Biochemist: The target is a hydrolase with this sequence: MSNTNARSGVATSKRPVPGEARLSVPVEPTARRGRRARTAVRLICTDLDGTLLDSAGAIRERTLSTLAEAGRAEVAVVGVTGRPVRDTLDLARRYGLTGPVVCGNGAVTVDAGSGRLLDCRGFGPGDAAGILRAVRDAVPGVALGVDSVSGLRLEADFVRLVPDAWSRAAAEGGSAPVDADPVVKILAAHPMLLVDELAAVITSVVGDRVVITRSAGDFLELSAPGVDKGEALRSLAERRGLPLEHTAAVGDMPDDIPMLRAAGLAAAVANAHEDTLRAADIVLPSNDDEGVAALIRLVLPRTAAGEACRI

The starting minibinder is: MLTDEDIEDIIEQIEDFFERNEEQFAEQFRRALRRGESPREALEELQVYFEVIFEFFAERLRKEIEELER

Every structure and binding outcome here is computed, and none is measured.

Is binding diminished in the variant with E to Y at position 55 and F to V at position 56?

Structural biologist: Yes, predicted binding is greatly diminished. In the binder's second helix, E55 only grazes target R62, but F56 rests against target R62, E290, A293 and A294. The variant cannot be placed reliably on the target. Valine may be too small to replace the ring, though either mutation could be responsible.

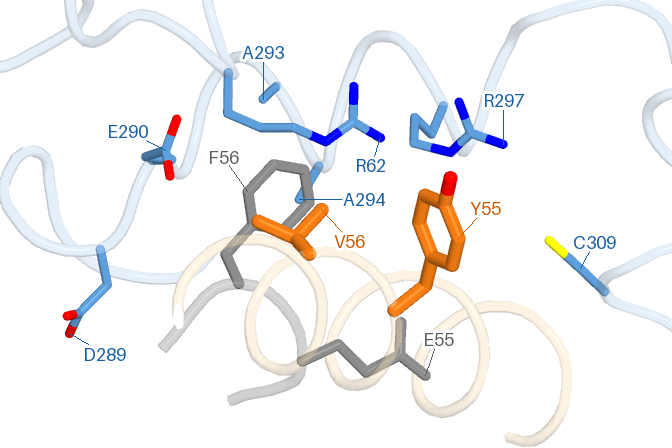
E to Y at position 55 and F to V at position 56 near target R62, E290, A293 and A294, with old side chains gray, new ones orange and target residues blue. Throughout, dashed lines are the polar contacts of just the one model drawn; some don't hold up in repeat predictions, and the text doesn't count them.

Biochemist: Where does G to E at position 36 land relative to the working design?

Structural biologist: On par, in the prediction. This binder loop glycine brushes target R36, while the glutamate forms a salt bridge with target R33 as the binder shifts. An exposed charge pair may gain little over contact with water. The starting sequence stays.

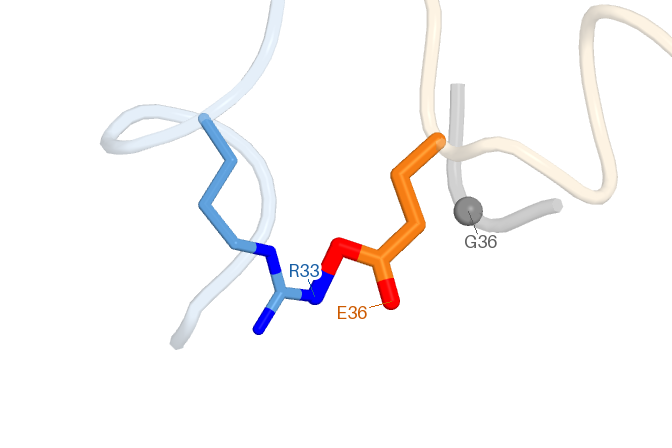
G to E at position 36, with target R33.

Biochemist: Can R to K at position 40 with Y to N at position 49 be regarded as beneficial?

Structural biologist: No, the pair is predicted to be detrimental. Binder R40 has no lasting contact, whereas Y49 hydrogen-bonds to the backbone of target V283. No dependable binding arrangement emerges for the variant. Asparagine may be too short to reach that backbone, but its effect is not isolated.

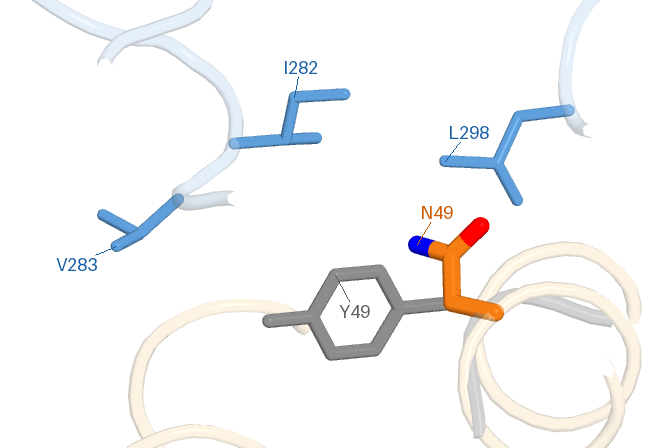
Y to N at position 49 near target I282, V283 and L298, with the variant overlaid on the earlier pose.

Biochemist: Is F to R at position 56 deleterious?

Structural biologist: Yes, predicted binding falls, and the binder's placement becomes uncertain. Phenylalanine covers target A293 and A294. Arginine would bring a positive charge to that nonpolar patch, near target R62. Both substitutions at this position are consistent with a need for a large hydrophobic side chain.

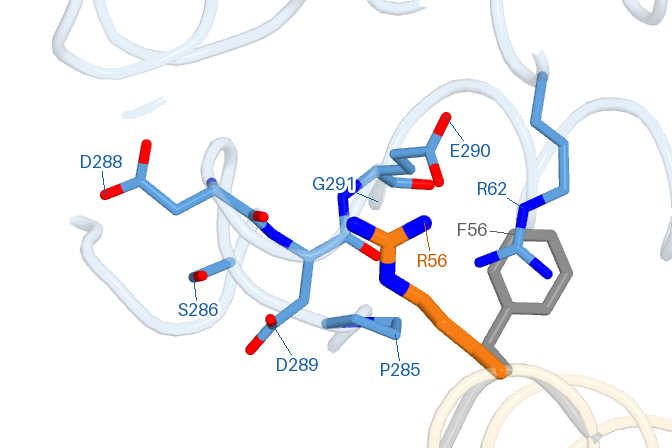
F to R at position 56 near target R62, P285, D289 and E290, with the variant overlaid on the earlier pose.

Biochemist: Following E to F at position 45, how does the binder compare with the working design?

Structural biologist: It is predicted to bind better. The glutamate, in the second helix, has no consistent partner, but the phenylalanine settles against target I282 as the binder repositions. Burying nonpolar surface probably supplies the gain. This becomes the working design.

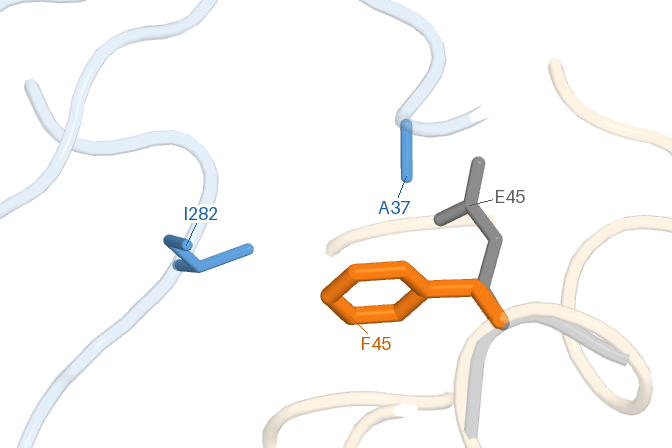
E to F at position 45 near target A37 and I282, with the old binder overlaid on the new pose.

Biochemist: Is binding diminished by R to K at position 31 with E to K at position 37?

Structural biologist: No, it is computed to be undiminished. Binder R31, in the first helix, hydrogen-bonds to the target backbone at L277 and A280; lysine does so at R278 and A280, apparently doing a similar job. Position 37 loses a faint contact with target R36. Neither mutation is kept.

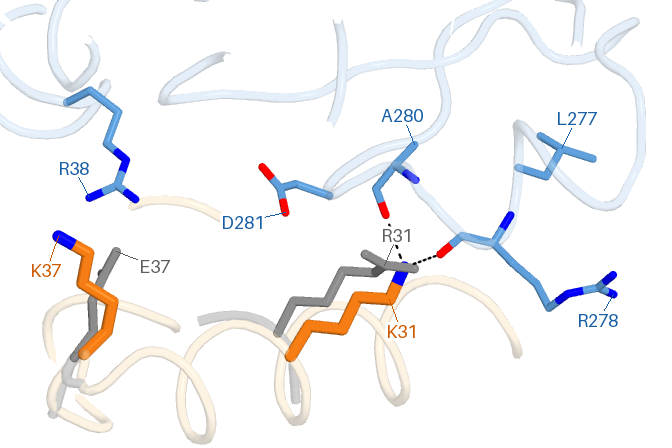
R to K at position 31 and E to K at position 37 near target L277, R278 and A280, with the old binder overlaid on the new pose.

Biochemist: Where does E to L at position 37 with V to A at position 48 land?

Structural biologist: Above the working design in predicted binding, so both are carried forward. The loop leucine lies against target R310, where glutamate only skimmed target R36. Position 48, in the second helix, stays loosely in touch with target L298 and R302. The new packing may help, or alanine may allow a better fit as the binder shifts; the credit cannot be assigned.

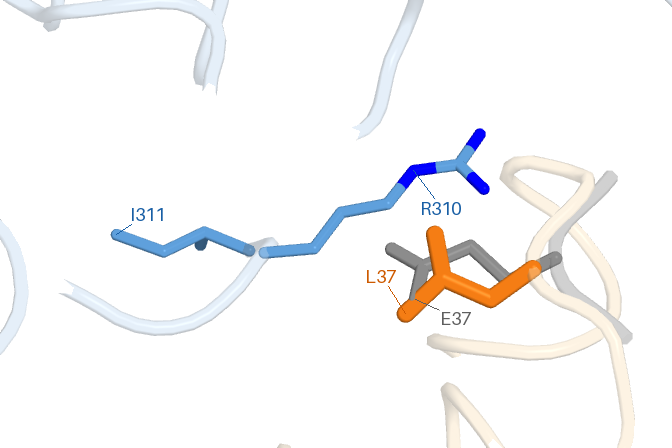
E to L at position 37 near target R310 and I311, with the old binder overlaid on the new pose.

Biochemist: Is R to K at position 31 with Y to F at position 49 beneficial?

Structural biologist: No, it is strongly detrimental in the model. Lysine keeps the backbone bond to target A280 but loses that to L277. Phenylalanine, lacking tyrosine's hydroxyl, loses the bond to target V283 and the close packing against I282 and L298. Since the lysine is tolerated in an earlier variant, I suspect the missing hydroxyl, although no variant tests that alone.

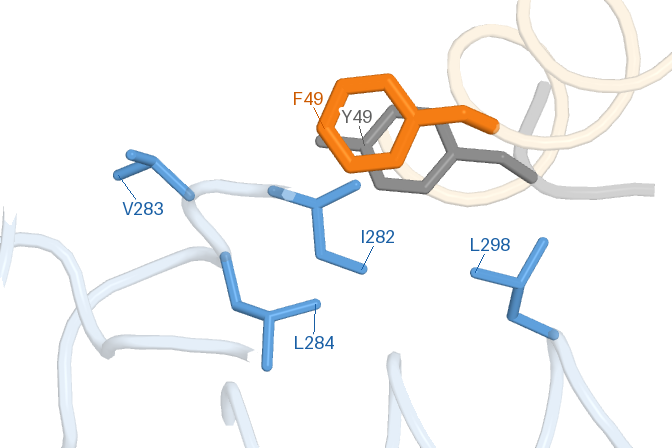
Y to F at position 49, with target I282, V283, L284 and L298.

Biochemist: Is E to F at position 59 deleterious?

Structural biologist: Yes, it is predicted to be. This second-helix glutamate now forms a salt bridge with target R62. Phenylalanine leans on the same arginine, but that contact apparently cannot make up for the lost charge pairing.

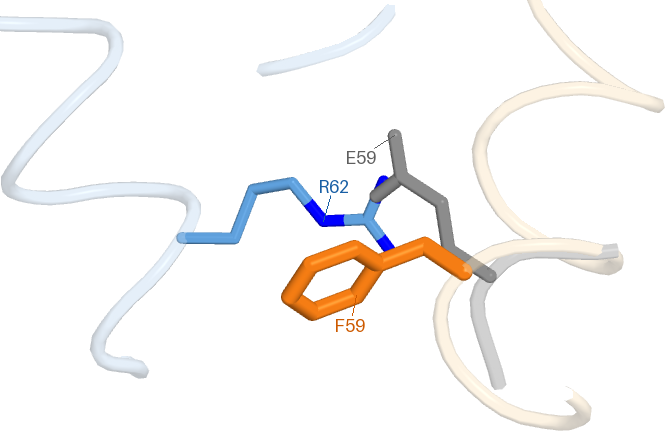
E to F at position 59, with target R62.

Biochemist: After R to L at position 60, how does the binder compare?

Structural biologist: It is expected to bind worse than the working design. Binder R60 forms a salt bridge with target D289, whereas leucine merely brushes target R62. As at the neighboring position, complementary charge seems more useful than added hydrophobicity.

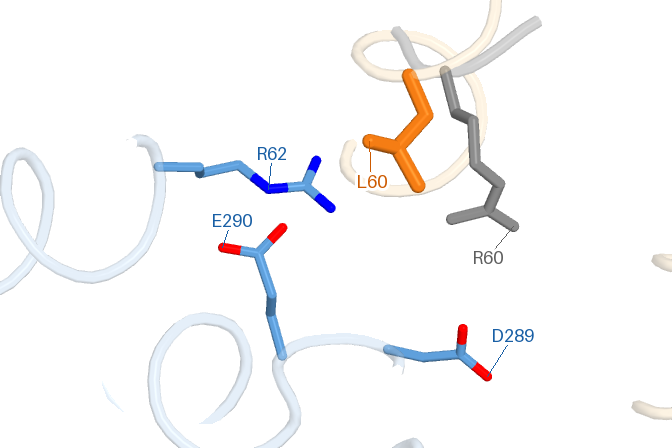
R to L at position 60, with target R62, D289 and E290.

Biochemist: Is binding diminished with G to W at position 36 and S to W at position 38?

Structural biologist: Yes, modelled binding drops sharply. The original loop residues have little or no target contact. Binder W36 rests on target R33, and W38 scarcely reaches it. The binder moves, and its F56 and E59 lose their polar links to target R62. Bulky rings in the loop may thus disturb distant contacts.

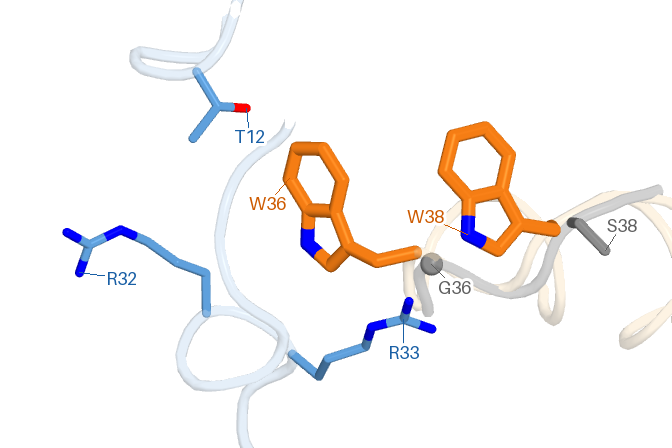
G to W at position 36 and S to W at position 38 near target T12, R32 and R33, with the old binder overlaid on the new pose.

Biochemist: Where does Q to V at position 24 land?

Structural biologist: About level with the working design in the prediction, and it is not kept. This first-helix glutamine lies against target V283, while valine finds no stable partner. Binder R35 rearranges to engage target G264 and L265, so the lost contact may be either minor or compensated.

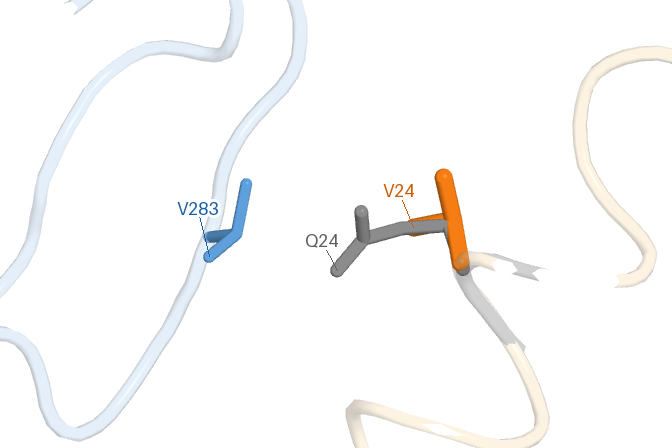
Q to V at position 24, with target V283.

Biochemist: Can Q to S at position 28 with E to D at position 59 be considered beneficial?

Structural biologist: Yes, the predicted effect is beneficial, and both join the working design. In the first helix, glutamine only skims target residues 281 to 283, while serine hydrogen-bonds to the backbone of target D281. Aspartate preserves the salt bridge with target R62. Binder R31 and R35 also find new backbone partners, target R278 and A263 respectively. Shorter side chains may seat the binder better, but neither mutation is tested separately.

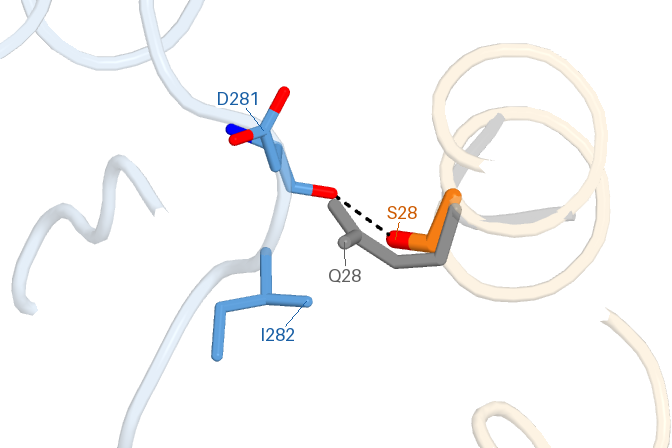
Q to S at position 28 near target D281 and I282, with the old binder overlaid on the new pose.

Biochemist: Is S to K at position 28 with E to A at position 44 deleterious?

Structural biologist: Yes, the pair weakens predicted binding. Lysine loses serine's backbone bond to target D281, while position 44 trades a glancing contact with target R36 for one with E28. That fits a preference for a small polar residue at position 28, though the alanine may contribute.

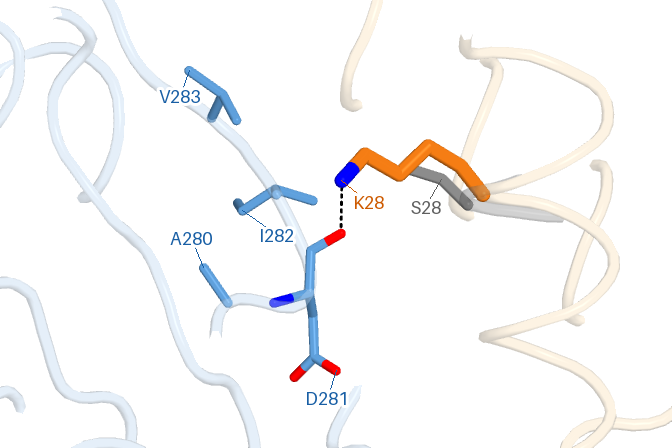
S to K at position 28 near target A280 through V283, with the old binder overlaid on the new pose.

Biochemist: Following A to M at position 48 and R to N at position 60, how does binding compare?

Structural biologist: It is computed to be worse. Methionine, like alanine, hardly reaches target L298. Asparagine hydrogen-bonds to target D289, replacing arginine's salt bridge. Both variants that remove this positive charge fare worse, suggesting that it matters, although methionine's share is unknown.

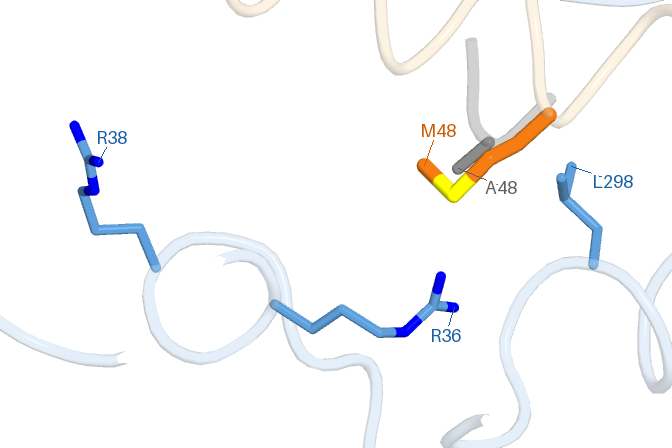
A to M at position 48, with target R36, R38 and L298.

Biochemist: Does F to I at position 45 diminish binding?

Structural biologist: Yes, severely, according to the prediction. Binder F45 by now nestles against target L265, I282 and L298. Isoleucine holds no consistent contact, and binder F56 loses its packing against target P285 as the binder moves. Hydrophobicity alone seems insufficient; the ring's reach and shape probably matter.

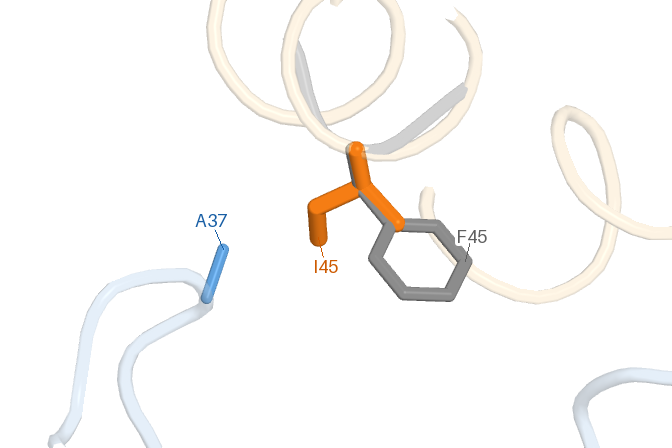
F to I at position 45 near target A37, with the old binder overlaid on the new pose.

Biochemist: Where does L to F at position 37 land?

Structural biologist: Far below the working design in predicted binding. Leucine no longer has a lasting target contact here, and phenylalanine makes none either. The binder shifts and its E44 gains a salt bridge with target R38, so the contacts do not explain the drop.

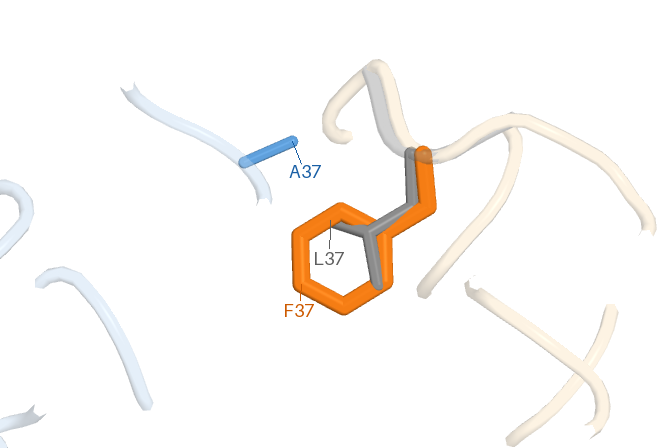
L to F at position 37 near target A37, with the old binder overlaid on the new pose.

Biochemist: Which design is best overall?

Structural biologist: The one combining Q to S at position 28, E to L at position 37, E to F at position 45, V to A at position 48 and E to D at position 59. It is predicted to bind far better than the start, with a confidently modelled interface. Its sequence is: MLTDEDIEDIIEQIEDFFERNEEQFAESFRRALRRGLSPREALEFLQAYFEVIFEFFADRLRKEIEELER

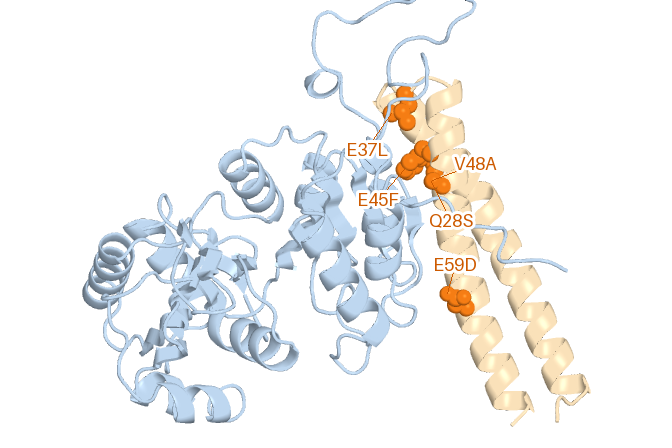
The whole final complex, with the target pale blue, the binder pale orange and side chains that differ from the start as orange spheres.

Biochemist: What does this target want from a binder?

Structural biologist: The predictions favor aromatic residues along the binder's second helix: F45 against target L265, I282 and L298, Y49 bonding to the backbone of target V283, and F56 over target A293 and A294. Binder V52 and I53 extend this nonpolar surface, though neither is varied.

Around it, they favor hydrogen-bond donors for the target's backbone, with a small serine at binder position 28 and long basic residues at 31 and 35. They also favor matched charges: an acid at 59 for target R62 and arginine at 60 for target D289.

They argue against replacing the aromatic anchors, removing those charges or putting bulky rings into the binder loop at positions 36 to 38.